Designing a nanobody against an archaeal peptidylprolyl isomerase

A histidine, able both to pack against rings and to hydrogen-bond, stands out at this site on an archaeal peptidylprolyl isomerase. Around it lie a hydrophobic patch, an arginine and several aspartates. All structures and effects on binding described here come from computation, not experiment.

Target: MDETSRTTATVVIDLYASQAPDHVENFIAHSVNDNYKSTIFHRVIDGFMIQGGDFESGTGSGGHAYNWYGYCNGQAETSSSACDRTSWTVGDEANNGLVHEPGVISMAKTSSPNTGGSQFFIVPEDSTPSHLDGQHTVFGKVSSGLSSVTAISDVETGDNDRPIFEVRLLSVDIS

Starting nanobody: QVQLQESGGGLVQPGGSLRLSCAASGTFVNLYYAGWYRQAPGKERELVASIGENGKIKYAESVEGRFTISRDNVKNTLYLQMNSLKPEDTAMYYCRDKQQQSWGQGTQVTVSS

In silico complex, binder last:
Amino acid sequence: MDETSRTTATVVIDLYASQAPDHVENFIAHSVNDNYKSTIFHRVIDGFMIQGGDFESGTGSGGHAYNWYGYCNGQAETSSSACDRTSWTVGDEANNGLVHEPGVISMAKTSSPNTGGSQFFIVPEDSTPSHLDGQHTVFGKVSSGLSSVTAISDVETGDNDRPIFEVRLLSVDIS
Amino acid sequence: QVQLQESGGGLVQPGGSLRLSCAASGTFVNLYYAGWYRQAPGKERELVASIGENGKIKYAESVEGRFTISRDNVKNTLYLQMNSLKPEDTAMYYCRDKQQQSWGQGTQVTVSS
Repeated sequence: MDETSRTTATVVIDLYASQAPDHVENFIAHSVNDNYKSTIFHRVIDGFMIQGGDFESGTGSGGHAYNWYGYCNGQAETSSSACDRTSWTVGDEANNGLVHEPGVISMAKTSSPNTGGSQFFIVPEDSTPSHLDGQHTVFGKVSSGLSSVTAISDVETGDNDRPIFEVRLLSVDIS
Repeated sequence: QVQLQESGGGLVQPGGSLRLSCAASGTFVNLYYAGWYRQAPGKERELVASIGENGKIKYAESVEGRFTISRDNVKNTLYLQMNSLKPEDTAMYYCRDKQQQSWGQGTQVTVSS
């Protein structure tokens, strides 16, 4: 077996709780409850971002908010009673003054507002997707290990931008 | 939602050239992260060439040096210049918006004597 084809790395991310409190709470809640453990980066686009956090399907179609934040599949609701948990979403906090610069962690969602669940993306060194500013909520930034994010962004992918060799997120530890 | 329309395919002899175009239209249209893929009968769809917002370009090894991807951000159009065509380049060629995960309908390229 060729052990040199398998490596691990650590990425340290500072979370911006003041600017994106619900997104940070949601990310922490998923992390401490092991929802991100052994998930994959299912969508990787060179020069753009690496995306993961779909603990339901691992394809980009799944994931939901950990707590009730007032949105059911993007629709504002006064109560969670008529909303299945798998449809819980976080309300956008995208007008928080943060922009998509290299190293940020930001919330994945559909083109509709308030549709973030659990999926997130991280911007590598060679990317500044400023067209996402004000649409996707930036909620943190890599303080260590950004070169590993960039290395992941360069892996070989199939026609749905899925890595040919699985890139796993082994754990997310909160400190 | 973006809609993608390919054109420029056809029948060409080995060694010939074709230029494919992919016009993007719709709401919030951009081609910041886009590419060309191809699918021959009985084979899986494969990347031919891609271009990112920062201008980074990748080519499949089988086409490098013969094909050139380019983009016109004013016209929202993606191009593939295909030179020195070989029979093994015969396939349906698809345009993809990687960001919105959209596919075009495809344009057929056939290389035969």

Numbering is sequential along each chain and follows no antibody scheme. The target's histidine is H131, and I45 and F48 form the patch. Replacements are always in the binder, and each mutant is compared with the template, the best design so far.

Mutant 1. What does Y33->F/K58->R do to the strength of the complex? Prediction: it weakens it. In CDR1, Y33 packs against target I45, F48 and H131; phenylalanine, lacking the hydroxyl, trades H131 for G47. In CDR2, R58 keeps the lysine's salt bridge to target D46. Elsewhere, binder R96 gains a hydrogen bond to N160, but contacts with D126 and D159 disappear. Neither replacement can be blamed alone.

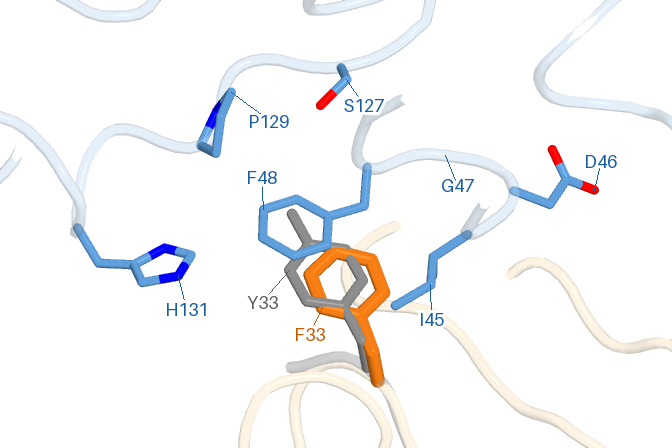
Y33->F near target I45, F48 and H131, with the old side chain gray, the new one orange and target residues blue. Throughout, dashed lines are the polar contacts of just the one model drawn; the description keeps to bonds found in a majority of the models.

Mutant 2. Would Y32->S/Y33->F/N54->Y make the binder better? Prediction: probably not; it looks far worse. In the template, both CDR1 tyrosines rest against target H131, and N54 in CDR2 hydrogen-bonds to the backbone of target D126. The mutant alters all three and cannot be placed reliably, so its contacts are unknown.

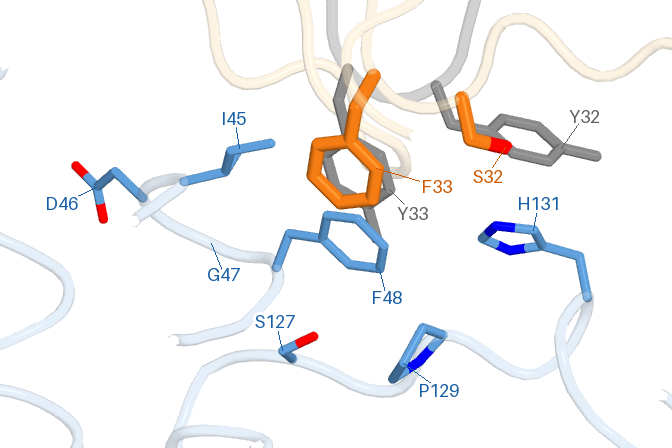
Y33->F and Y32->S near target F48, P129 and H131.

Mutant 3. Does Y33->Q/R96->L/K98->Y disrupt the binder's association with the target? Prediction: yes, severely. Besides the ring at 33, this removes the CDR3 charges R96 and K98, both paired with target D161. No dependable binding geometry emerges, though losing positive charge beside acidic residues is a plausible cost.

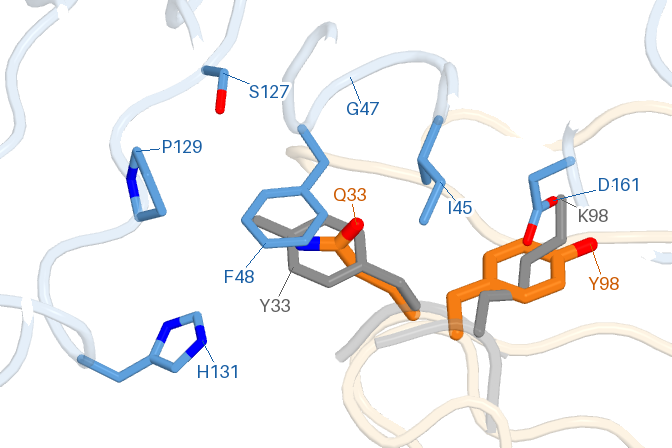
Y33->Q and K98->Y, laid onto the template's pose, near target I45, F48 and D161.

Mutant 4. How does Y32->F/Y33->Q compare with the template? Prediction: it probably underperforms by a wide margin. Position 32 stays aromatic, while a flexible polar side chain replaces the ring covering target I45 and F48. That may suit the patch poorly, but the placement is too uncertain to tell.

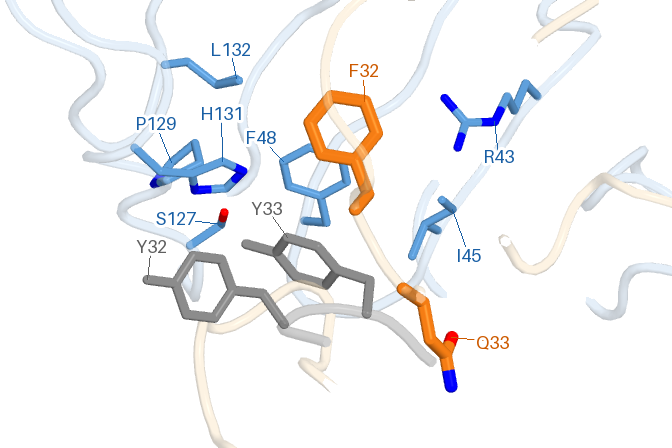
Y33->Q and Y32->F near target I45, F48 and H131.

Mutant 5. What does G52->T/K56->R/K98->R do to the strength of the complex? Prediction: it strengthens it. In CDR2, T52 grazes target D46 and G47, where glycine made no lasting contact. R56 keeps the salt bridge to D46 but gives up packing there and the bridge to D154. R98 preserves the lysine's contacts with target R43, I45 and D161. These changes do not clearly explain the gain; all three enter the template together.

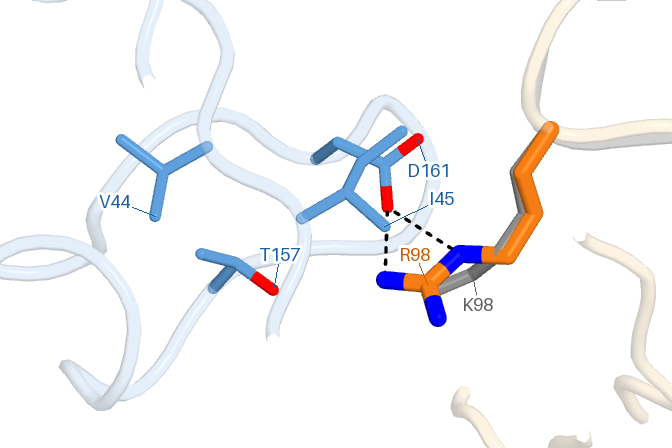
K98->R near target V44, I45 and D161.

Mutant 6. Would Y33->V make the binder better? Prediction: probably not; it looks worse. Y33 now packs against target F48 and H131. Valine touches I45 and F48 but seems too short to reach the histidine. Binder Y37 also leaves target D159, and new contacts from binder R56 and K58 do not compensate.

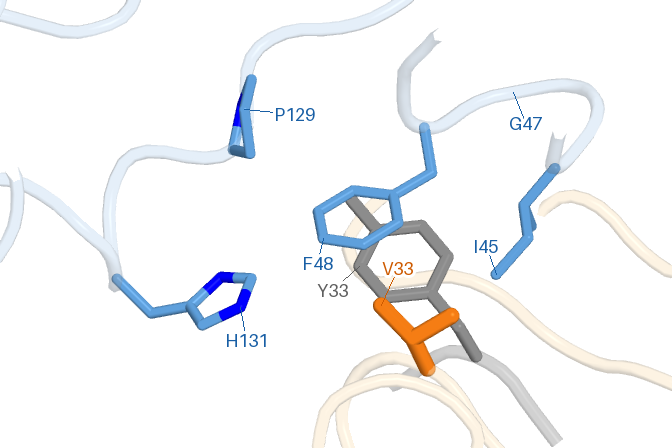
Y33->V near target I45, F48 and H131.

Mutant 7. Does Y33->F/Q99->F disrupt association? Prediction: yes, severely. In CDR3, Q99 packs against target F48 and H131, hydrogen-bonds to H131, and uses its backbone to bond with R43. Phenylalanine cannot supply that side-chain hydrogen bond, and position 33 loses its hydroxyl too. With no trustworthy model of the complex, the cause stays open.

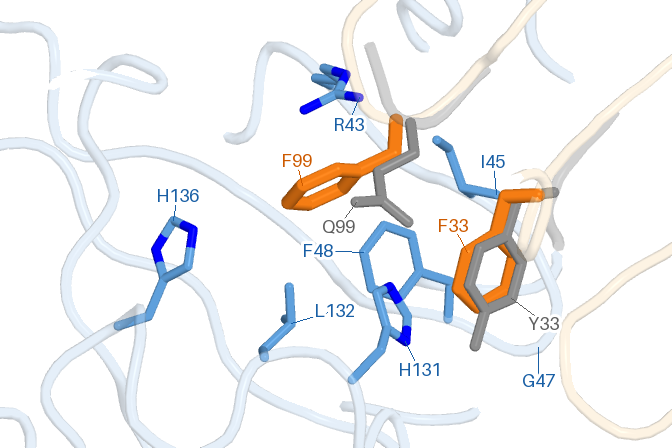
Q99->F and Y33->F near target R43, F48 and H131.

Mutant 8. How does N30->P/G55->D compare with the template? Prediction: it probably outperforms it. Neither position, in CDR1 and CDR2 respectively, keeps in contact with the target before or after. Proline might stiffen its loop, but the contacts offer no explanation. Both replacements are carried forward.

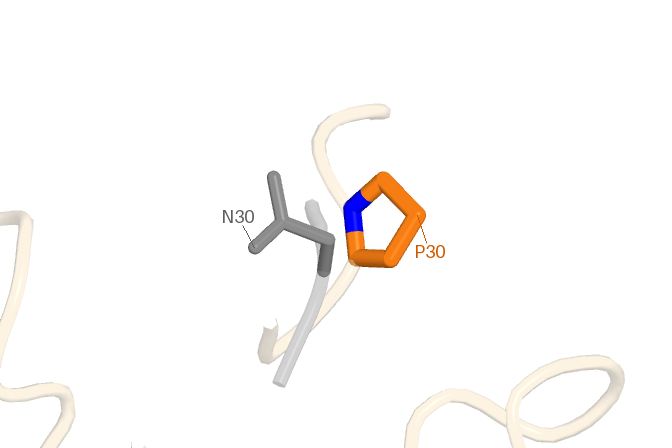
N30->P, with no target residue close enough to draw.

Mutant 9. What does Y33->V do to the strength of the updated complex? Prediction: it weakens it. Valine again exchanges target H131 for I45, and binder Q99 stops packing on the histidine as well. Binder E53 picks up S130 and H131, apparently too little to make up for the tyrosine.

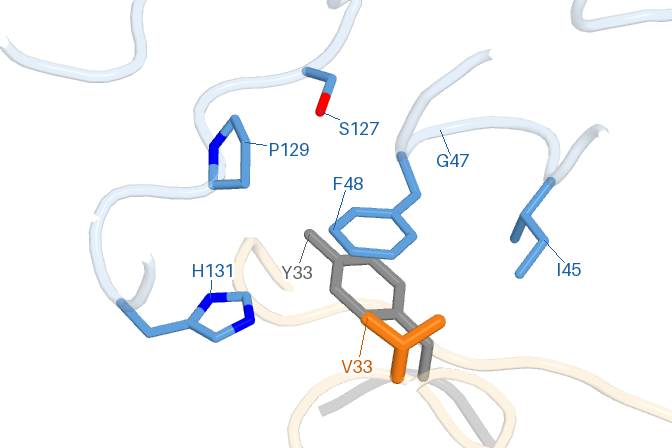
Y33->V near target I45, F48, P129 and H131.

Mutant 10. Would R96->N make the binder better? Prediction: probably not; it looks worse. Short, neutral asparagine loses the arginine's salt bridge to target D161 and holds no contact of its own. Framework residues Y37 and W103 also come away from target D159, although binder E53 gains a hydrogen bond to H131. The arginine may help hold this acidic loop against the binder.

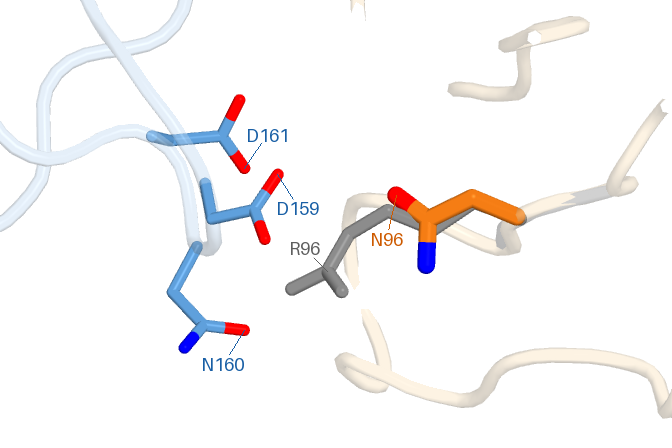
R96->N near target D159, N160 and D161.

Mutant 11. Does Y33->W disrupt association? Prediction: yes, severely. Tryptophan retains packing on target F48 and H131, adds G47 and P129, and hydrogen-bonds to the G47 backbone. These contacts do not account for the loss; perhaps the larger ring fits only with strain. Touching more of the target need not make a better design.

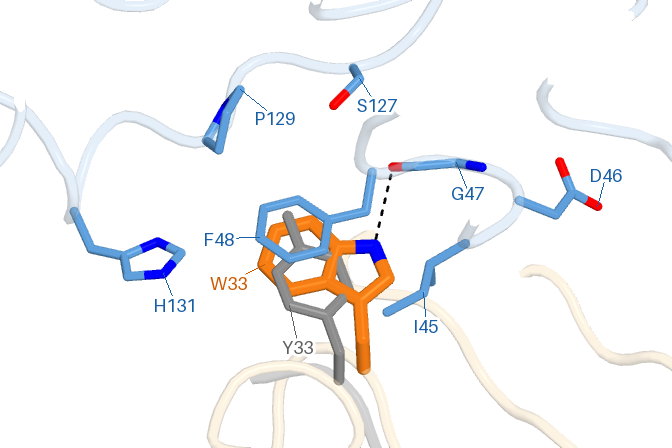
Y33->W near target G47, F48, P129 and H131.

Mutant 12. How does Q99->E compare with the template? Prediction: it probably outperforms it. Glutamate has nearly the shape of glutamine and keeps the same contacts with target R43, F48 and H131, while binder R56 gains packing on D126. The negative charge may strengthen the histidine hydrogen bond or complement nearby R43. E99 joins the template.

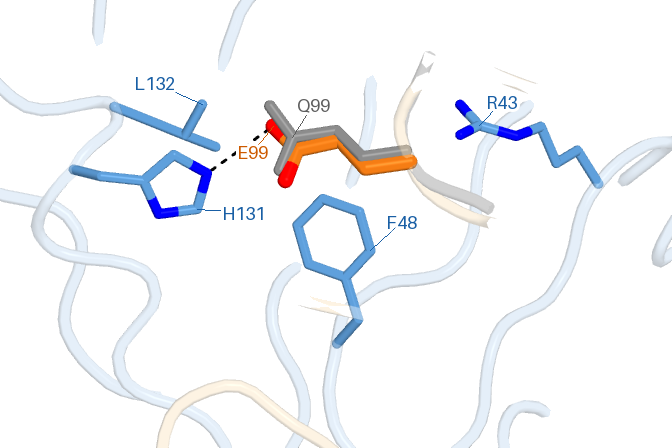
Q99->E near target R43, F48 and H131.

Mutant 13. What does T52->N/E99->D do to the strength of the complex? Prediction: it weakens it. T52 packs against target G47, whereas asparagine only brushes D46 and G47. Aspartate, one carbon shorter than glutamate, still hydrogen-bonds to H131 but no longer packs against it. Binder R56 loses its packing on D126. Reach may matter alongside charge at 99, though position 52 could share the blame.

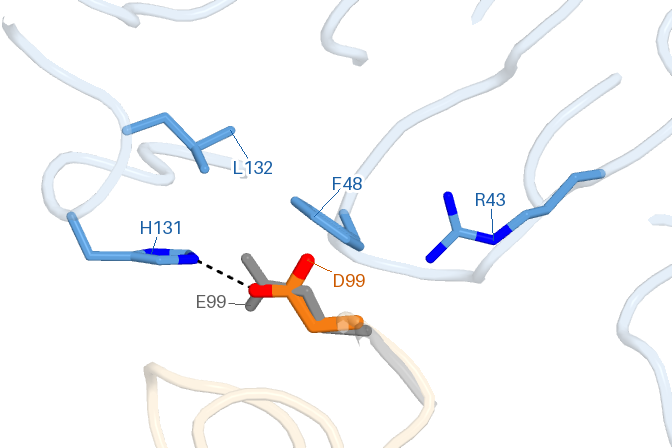
E99->D near target R43, F48 and H131.

Mutant 14. Would Y32->F/K58->S/E99->M make the binder better? Prediction: probably not; it looks far worse. F32 still rests on target H131, and binder E53 now does too. Serine, however, forfeits K58's packing on D46 and its salt bridges to D46 and D154. Methionine preserves the packing at 99 without the hydrogen bond to H131. The lost polar contacts are the likely, unseparated causes.

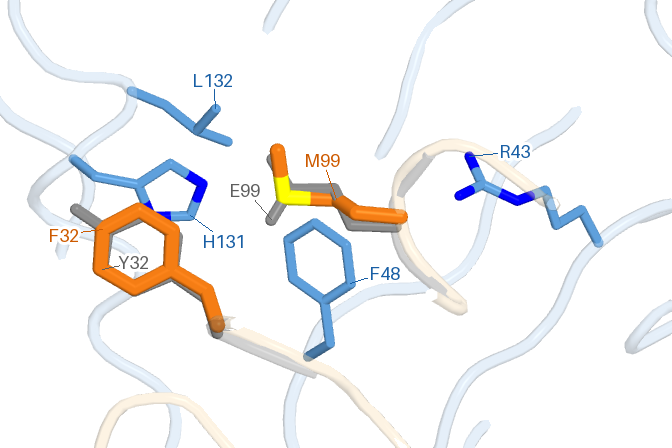
E99->M and Y32->F near target R43, F48 and H131.

Mutant 15. Does Y32->S/R96->Q/Q101->Y disrupt association? Prediction: yes, severely. In CDR3, Y101 keeps the glutamine's packing on target R43, packs on N160, and hydrogen-bonds to R43, N160 and D161. But S32 loses H131, Q96 loses the arginine's bond to the D159 backbone, and framework Y37 and R45 release D159. These losses appear to outweigh anything Y101 offers.

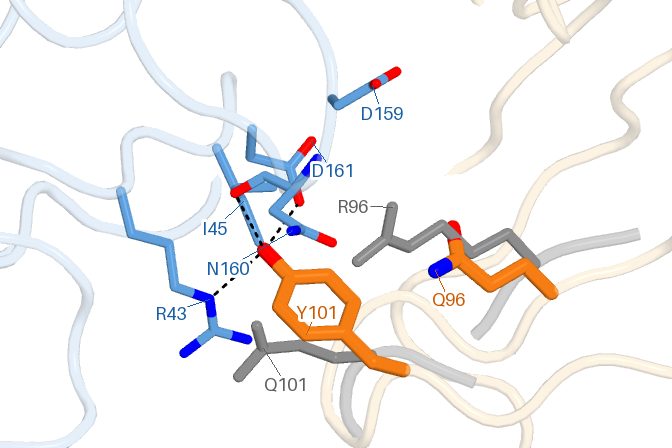
Q101->Y and R96->Q near target R43, D159, N160 and D161.

The best design is mutant 12, carrying N30->P/G52->T/G55->D/K56->R/K98->R/Q99->E. It is predicted to bind far better than the starting nanobody, with a confidently modelled interface.

Final nanobody: QVQLQESGGGLVQPGGSLRLSCAASGTFVPLYYAGWYRQAPGKERELVASITENDRIKYAESVEGRFTISRDNVKNTLYLQMNSLKPEDTAMYYCRDREQQSWGQGTQVTVSS

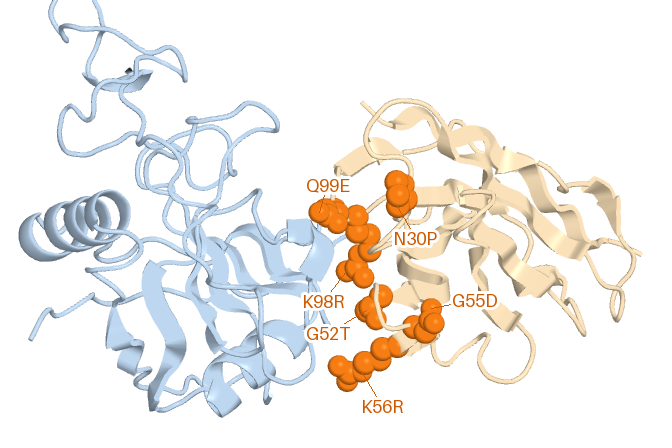
The final complex, with the target pale blue, the binder pale orange and side chains that differ from the start as orange spheres.

What does this target want? Around its F48 and H131, the predictions favor tyrosine at binder position 33, over both smaller valine and larger tryptophan, and glutamate at 99, long enough to pack while hydrogen-bonding. An aromatic ring at 32 also covers the histidine, though that position is never varied alone.

For the target's aspartates, they favor long, positive side chains: binder R56 and K58 facing D46, D126 and D154, and R96 and R98 facing the D159–D161 loop, supported by framework Y37, R45 and W103. Of these, only R96 is tested singly. T52, P30 and D55 are worth keeping, with their individual contributions unresolved. The predictions argue against replacing Y33, neutralizing these positive charges, or making position 99 shorter or nonpolar, even when new contacts appear elsewhere.